# A nanobody against a Vibrio enzyme that generates urea and glyoxylate

Target sequence: MKTLELEPLTKSGFEPFGEVIETEESDFFFINSESGQRFHGLGEVSVEDDTNPLISIVRAKGVSSSIKIDLLEKHPIGSQAFFPLNGERFIVVVAEGGDEIDESTIKAFVSNGKQGVNYRQNAWHYLLFAWNKDTDFLTVDRAGEDNCIVRHLSEEFIIQL

Starting nanobody, numbered sequentially along the chain: QVQLVESGGGVVQAGGSLRLSCAASGSGYRIYSMAWYRQAPGNVRRLVAAINLGSGSTNYEDSVRGRFTISRDNAENTVSLQMNSLKPEDTAIYYCNVVASRRGSYTAFQSWGQGTQVTVSS

In silico complex, binder last:
């Protein structure tokens, strides 16, 4: 059993897995006679087939106990973005690898309450869950079937909450 | 959500065989994997065998490889675990695990069975 330590979610630390969606230290330009700022291109939505991406909300119940990370998933046909609508912090678990997970690279990141993520196509990640409080997530991902590959981990990982 | 019905546990002598079954039901869900985990007294729950329902690929814990076989049955979303050459060390509660999503969605979730006891006496 290995305990995963929570690391701050940063653009550089998350780079192998996708983009961090945040305004802090992100480029922007003014719009509408400087009445607005556009933080442009914070993440790229990919869809490898003819389907359209969908905008959805996932309402996740909060978990406040330790979490066993038994498996990871990936999406081979499109990216998947999550942004919490309530300013809540959340945890993401990711690992490097191709067809197989490189378990030596598994990491847990904790957001600062002003961040979302966009998982890049084929990035290994744990199933979405809310930390502590029920959380609504704005979600952008591809509609359709056959876009989820699951691998069970050989080692046991736990996050202490 | 997805409902799981486990069966086939019991008491058996060392060297014997058992077959566990897990049936998953729930209209409107896409099932990506089914697996068996086991938990011995005082230990954490550990993977025994898994099957990916899309590709059919299987994965086994080293200690059961060659003795246990996971297989899927027909369109009923049922998996079986054939356990041969059982050892006292195989004594545990065996849990069925399913990873599924609502059709048309990638947001997957896990479901667990209530567990079935397997006891191997020497």
């Amino acid at each position: 059993m290995k305990t995963l330590e929570l690391e701050p979610l940063t653009k550089s630390g998350f780079e192998p897995f996708g983009e961090v969606i945040e305004t802090e230290e992100s480029d922007f330009f003014f719009i509408n006679s400087e009445s607005g700022q556009r933080f442009h291109g914070l993440g790229e939505v990919s869809v490898e087939d003819d389907t359209n991406p969908l905008i959805s909300i996932v309402r996740a119940k909060g978990v406040s106990s330790s979490i066993k990370i038994d498996l990871l998933e990936k999406h081979p046909i499109g990216s998947q973005a999550f942004f919490p609508l309530n300013g809540e912090r959340f945890i993401v678990v990711v690992a490097e690898g191709g067809d197989e997970i490189d378990e030596s690279t598994i990491k847990a990141f904790v957001s600062n309450g002003k961040q979302g993520v966009n998982y890049r196509q084929n990035a290994w990640h744990y199933l979405l869950f809310a930390w502590n409080k029920d959380t609504d997530f704005l979600t952008v991902d591809r509609a359709g079937e056959d876009n989820c590959i699951v691998r069970h981990l050989s080692e046991e990982f736990i996050i202490q909450l | 959500q997805v409902q799981l019905v486990e069966s086939g546990g019991g008491v058996v002598q060392a060297g014997g065989s058992l077959r566990l079954s897990c049936a998953a039901s729930g209209s409107g869900y896409r099932i990506y994997s089914m697996a068996w985990y086991r938990q011995a007294p005082g230990n954490v729950r550990r993977l025994v065998a898994a099957i990916n329902l899309g590709s059919g690929s299987t994965n086994y814990e080293d200690s059961v490889r060659g003795r246990f076989t996971i297989s899927r049955d027909n369109a009923e979303n049922t998996v079986s675990l054939q356990m041969n050459s059982l050892k006292p060390e195989d004594t545990a509660i065996y849990y069925c695990n399913v990873v599924a999503s609502r059709r048309g969605s990638y947001t997957a979730f896990q479901s667990w069975g209530q567990g079935t006891q397997v006891t191997v006496s020497s």

All structures and binding outcomes here are computed predictions, untested by experiment.

## The target's L71, C148 and H152

Trial 1 changed Q to L at position 110, in the binder's CDR3, and was computed to be strongly negative for binding. Q110 had packed against target L71 and L127 and hydrogen-bonded to Y126, whereas the variant could not be placed confidently. Leucine cannot make that bond, which may explain the loss.

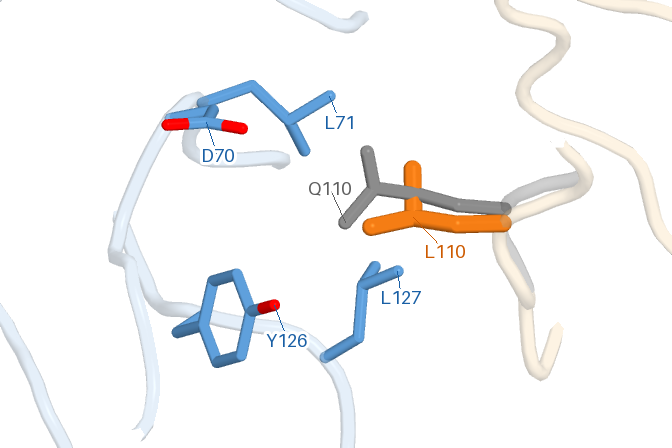
Q to L at position 110, with the old side chain gray, the new one orange, and target L71, Y126 and L127 blue. These views use one predicted model apiece and draw its polar contacts as dashes; only those that persist from model to model count as bonds in the text.

Trial 2 tried A to K at position 35, in CDR1, and modelled binding dropped sharply. A35 had only grazed target H152, and no reliable pose emerged with lysine. A long, charged side chain probably did not fit there.

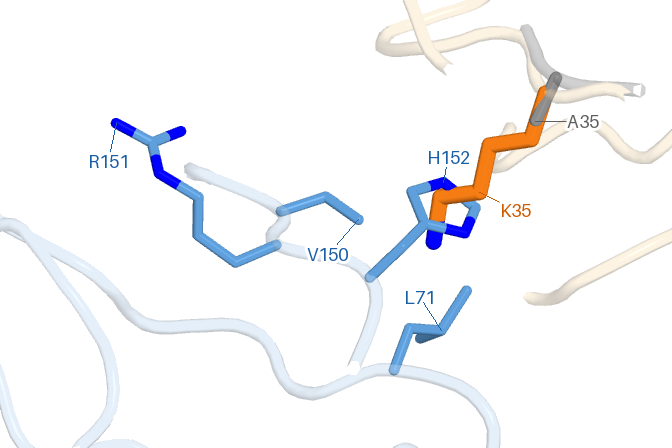
A to K at position 35, overlaid on the earlier pose near target L71, V150 and H152.

In trial 3, Y to M at position 32, also in CDR1, gave a probably weaker binder than the incumbent, still the starting design. Y32 had rested against target C148, and the variant's placement was uncertain. Flexible methionine may have been a poor substitute for a flat ring.

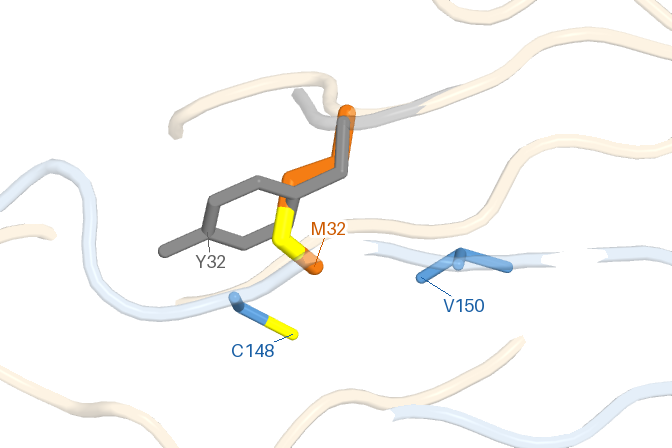
Y to M at position 32, beside target C148 and V150.

## CDR3 and its surroundings

Trial 4, S to K at position 105, was computed as strongly unfavorable for binding. S105 had merely brushed target G144, yet the variant had no dependable pose. So slight a contact did not explain the loss.

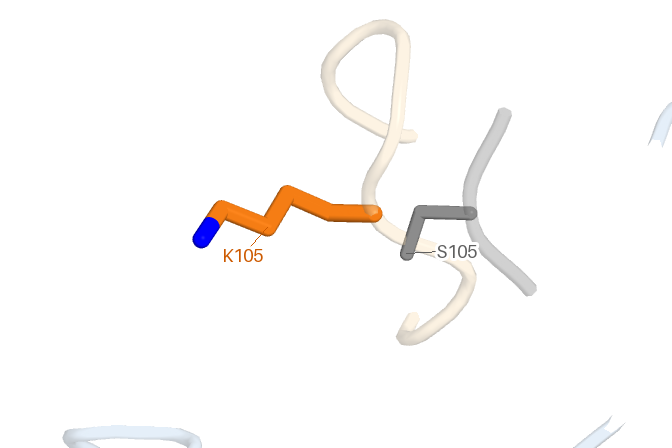
S to K at position 105, with no target residue close enough to draw.

Trial 5 tried A to S at position 108, and binding rose in the model. Alanine had made only faint contact with target E73, L127 and C148. Serine hydrogen-bonded to E73, and binder V99 gained packing against target L71. Giving the carboxylate a donor with little added bulk likely helped. This variant became the incumbent.

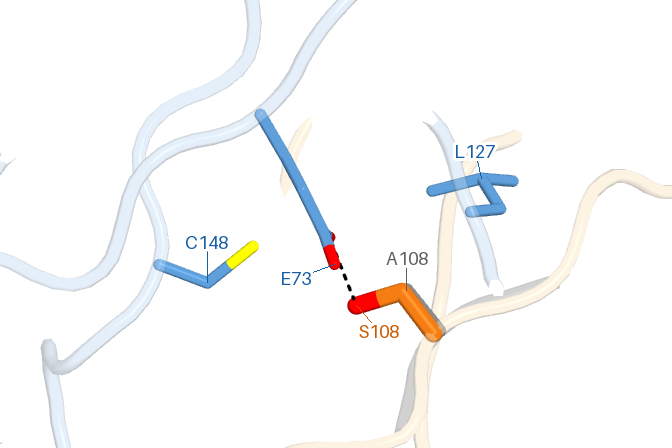
A to S at position 108, near target E73, L127 and C148.

Trial 6 combined S to E at position 57 in CDR2 with R to G at position 103, G to N at position 104 and Y to H at position 106. It was probably a stronger binder than the incumbent, and all four mutations were kept.

E57 turned a marginal contact with target R151 into a salt bridge, despite the like charge of target E100 nearby. G103 gave up arginine's salt bridge to target E145, while N104 packed against target G144 and E145, closer than glycine had come. H106 retained tyrosine's hydrogen bonds to the target's R142 and G144 backbone, lost contact with A143 and N147, and bonded to D146. Binder W112 also settled against target D70. No single mutation could be credited.

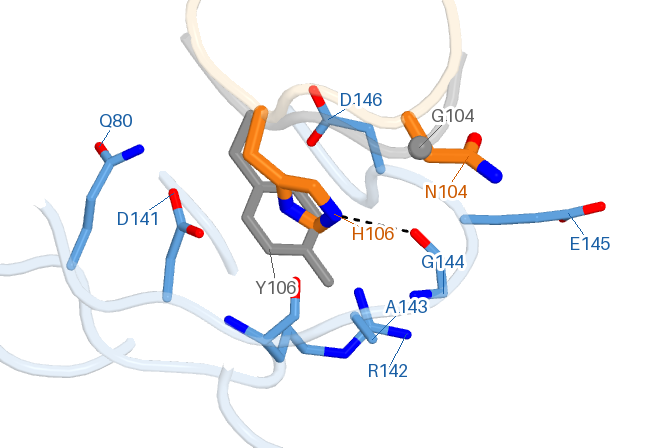
Y to H at position 106 and G to N at position 104, beside target Q80 and D141 through D146.

## The target strand from V150 to H152

Trial 7, A to N at position 35, was negative for computed binding. Both residues packed against target H152, but with asparagine, binder S33 lost its hydrogen bond to H152 and binder Y37 its packing there. New hydrogen bonds elsewhere evidently did not compensate. As with lysine, the larger side chain may have crowded the site.

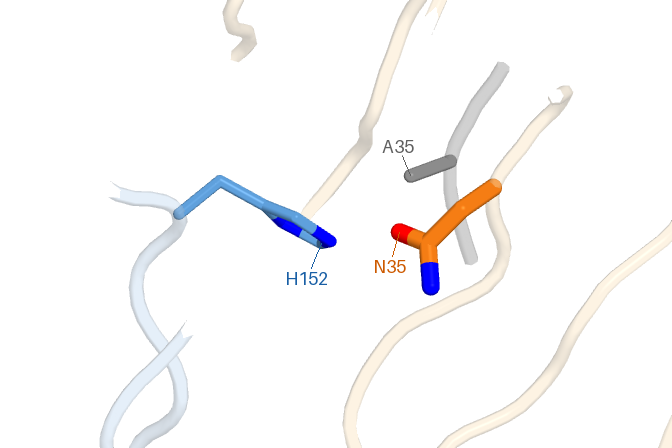
A to N at position 35, next to target H152.

Trial 8 tried N to Y at position 52, in CDR2, and predicted binding increased. Asparagine had hardly reached the target strand. Tyrosine lay along V150, R151 and H152 and hydrogen-bonded to the H152 backbone, plausibly supplying both surface coverage and an anchor. Binder Y32 gained contact with target V150 as binder S33 lost it. Y52 joined the incumbent.

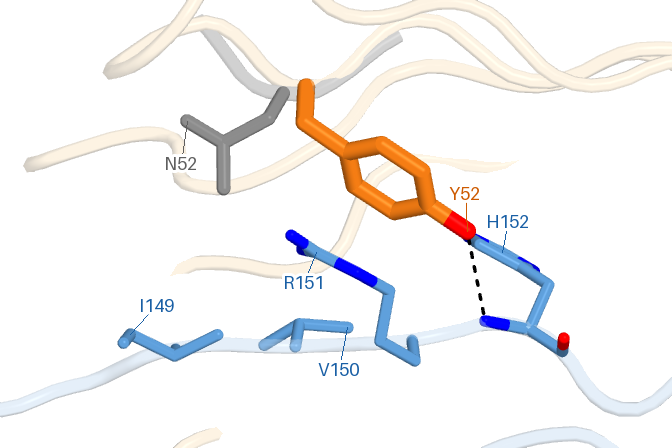
N to Y at position 52, along target I149 through H152.

In trial 9, Y to F at position 52 gave what was probably a far weaker binder. Phenylalanine covered the same target residues but lacked the backbone hydrogen bond, and binder Y32 and W112 lost packing against target V150 and D70, respectively. Since only a hydroxyl had been removed, that group appeared central to tyrosine's advantage.

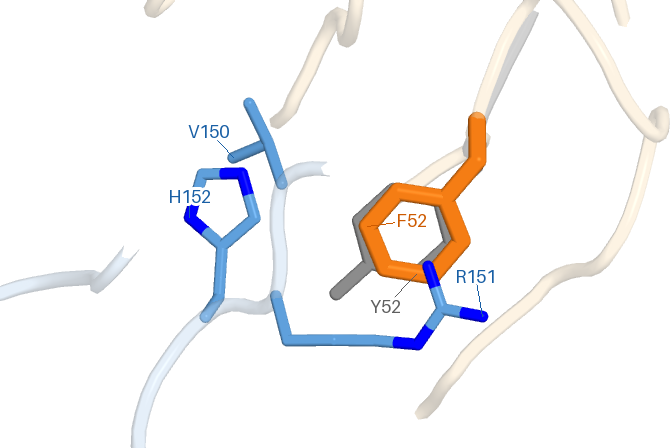
Y to F at position 52, beside target V150, R151 and H152.

Trial 10, E to D at position 57, was flat for computed binding, so E57 stayed. Both acids formed a salt bridge with target R151, suggesting that the pairing tolerated a shorter side chain.

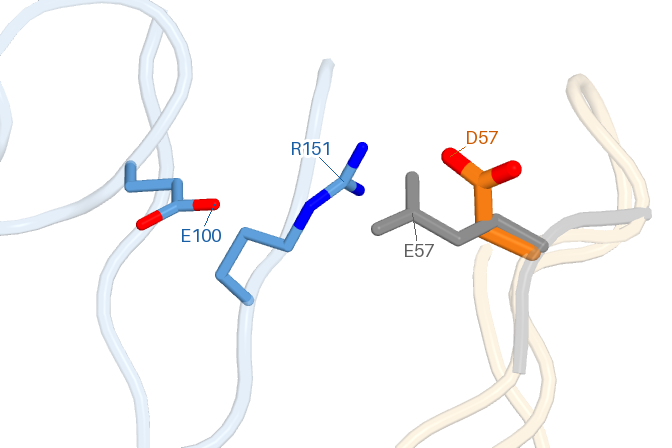
E to D at position 57, near target E100 and R151.

## Contacts across the CDRs

Trial 11 tried Y to K at position 32, A to F at position 35, Y to R at position 52 and F to I at position 109, and modelled binding fell steeply. No trustworthy pose remained. The tyrosines and alanine had covered target C148 and V150 through H152, while F109 had skimmed L127. Replacing rings with positive charges and enlarging position 35 were plausible causes, but could not be separated.

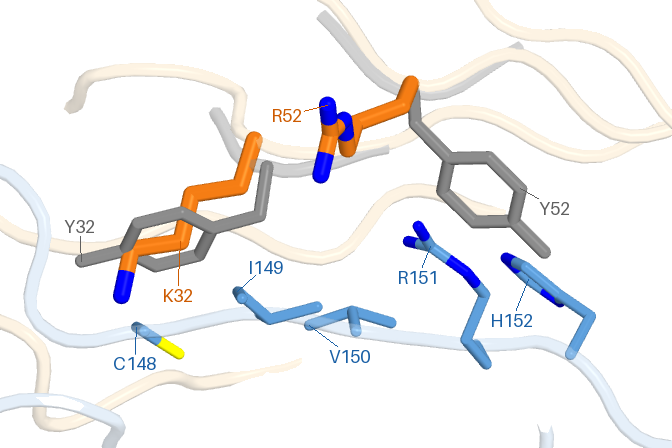
Y to R at position 52 and Y to K at position 32, overlaid on the earlier pose beside target C148 through H152.

Trial 12 combined S to Q at position 33, V to N at position 99, N to S at position 104 and H to Y at position 106, probably giving a much weaker binder than the incumbent. The original residues had engaged target H152, L71, V150 and the loop around G144. The variant had no convincing placement, and the responsible mutation was unclear.

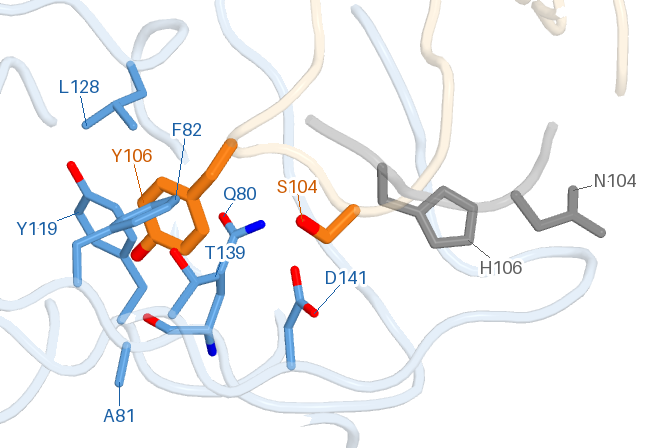
H to Y at position 106 and N to S at position 104, overlaid on the earlier pose near target Q80, F82 and D141.

Trial 13, V to D at position 99 in CDR3, was strongly negative for predicted binding. Valine had packed against target L71 and V150, and aspartate left the pose unresolved. Burying a carboxylate against these nonpolar side chains would likely cost hydration with no charge partner in return.

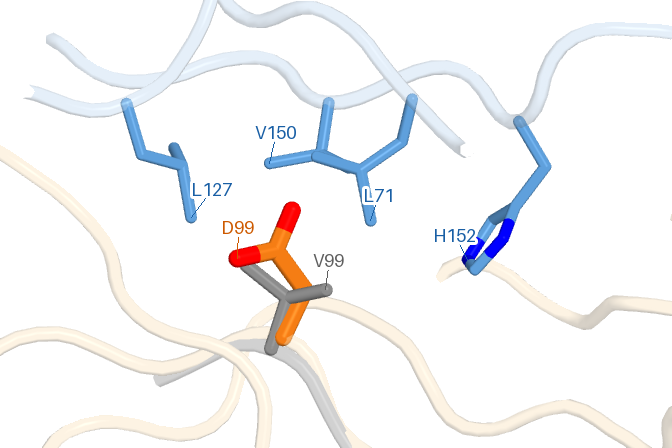
V to D at position 99, overlaid on the earlier pose near target L71, L127 and V150.

Trial 14 tried A to R at position 35, and binding dropped heavily in the model. Alanine's fit against target H152 gave way to an uncertain pose. Every replacement tried here was larger and fared worse, pointing to limited room.

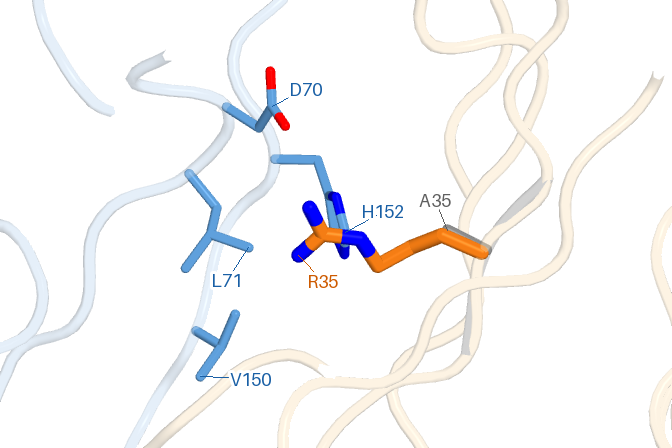
A to R at position 35, overlaid on the earlier pose near target D70, L71 and H152.

## The surface around the target's Q80

In trial 15, T to I at position 107, in CDR3, produced a probably stronger binder and was carried forward. Threonine had packed against target V58, and isoleucine also reached F82. Trading a hydroxyl for more hydrocarbon seemed to suit this nonpolar patch.

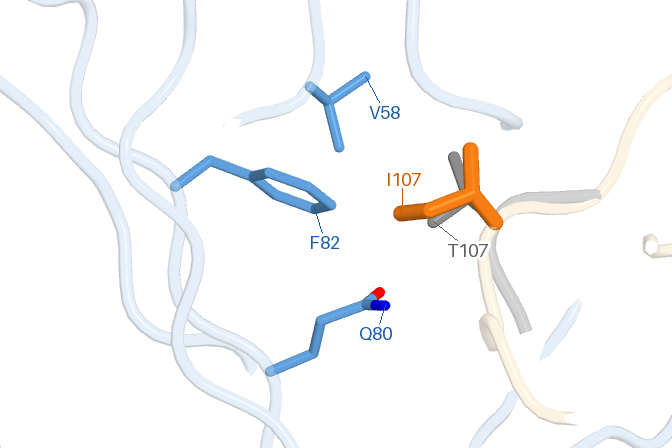
T to I at position 107, near target V58, Q80 and F82.

Trial 16, H to N at position 106, was about neutral for computed binding, and H106 remained. Asparagine kept the hydrogen bond from its backbone to target Q80 and packed against N147, but lost histidine's contacts with D141, R142 and G144. A new backbone bond between binder N104 and target G144 may have offset this.

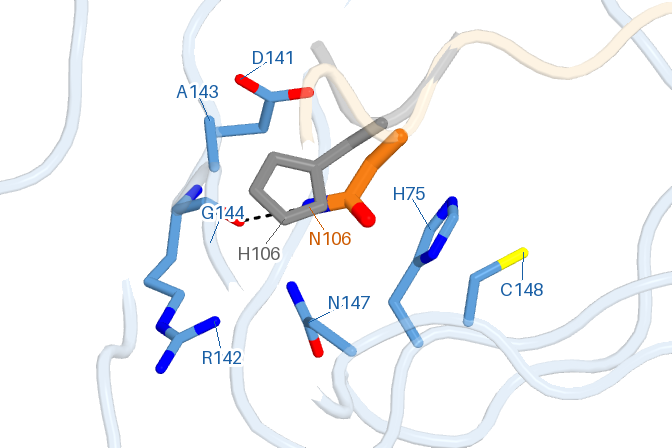
H to N at position 106, beside target D141, R142, G144 and N147.

## The target from E145 to H152

Trial 17 tried R to F at position 30, Y to Q at position 32, Y to F at position 52 and H to N at position 106, and predicted binding fell greatly. F30 lost arginine's salt bridge to target E145, and binder R45 lost its own to target D70. Q32 still touched target C148 and V150, and N106 this time kept the bonds to the target's R142 and G144 backbone. F52 again lacked the bond to target H152. Given trial 9, that mutation might have been enough, though the others could have contributed.

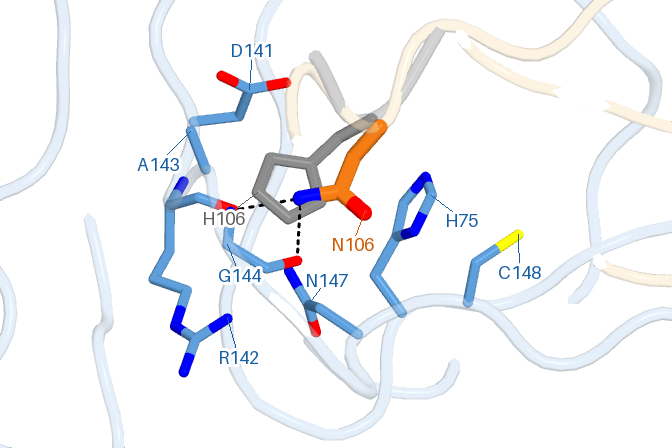
H to N at position 106, near target H75, R142, G144 and N147.

In trial 18, Y to N at position 52 gave a probably weaker binder than the incumbent. Tyrosine's packing and backbone bond shrank to a glancing contact with target V150, and binder V44 and R46 lost packing against target E156. The reversion supported the reading of trial 8.

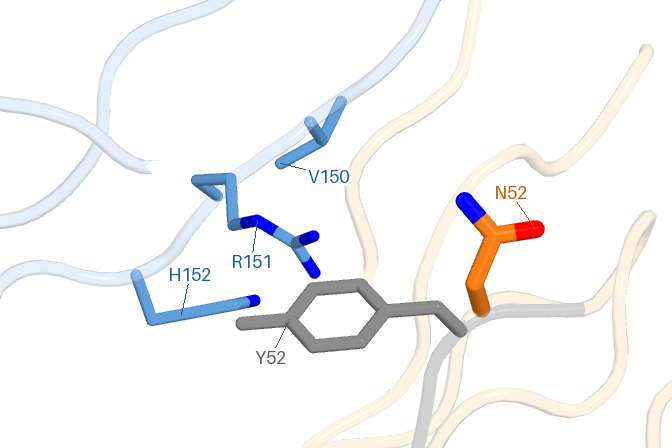
Y to N at position 52, beside target V150, R151 and H152.

## The whole interface

The best design was the one from trial 15, which carried Y52, E57, G103, N104, H106, I107 and S108. It had a confidently modelled interface and was predicted to bind far better than the start.

Final sequence: QVQLVESGGGVVQAGGSLRLSCAASGSGYRIYSMAWYRQAPGNVRRLVAAIYLGSGETNYEDSVRGRFTISRDNAENTVSLQMNSLKPEDTAIYYCNVVASRGNSHISFQSWGQGTQVTVSS

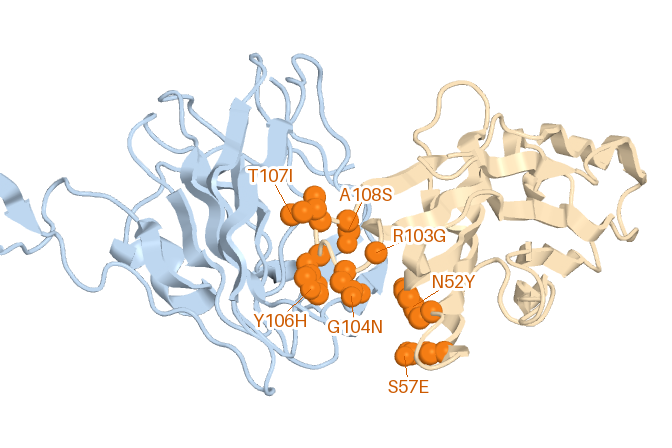
The final complex, with the target pale blue, the binder pale orange, and side chains that differ from the start as orange spheres.

Along the target's V150 to H152 strand, the predictions favored tyrosine at binder position 52, offering both a ring and a hydroxyl, with a small alanine at 35 and a ring at 32. Either acid at 57 paired with target R151. In CDR3, they favored nonpolar side chains at 99 and 107, facing target L71 and V150 and target V58 and F82, respectively. Polar partners were preferred at 108, serine for target E73, and at 110, glutamine for target Y126, while 106 accepted histidine or asparagine.

The predictions argued against enlarging position 35, placing an acid at 99 or lysine at 105, and removing the hydrogen-bonding groups at 52 and 110.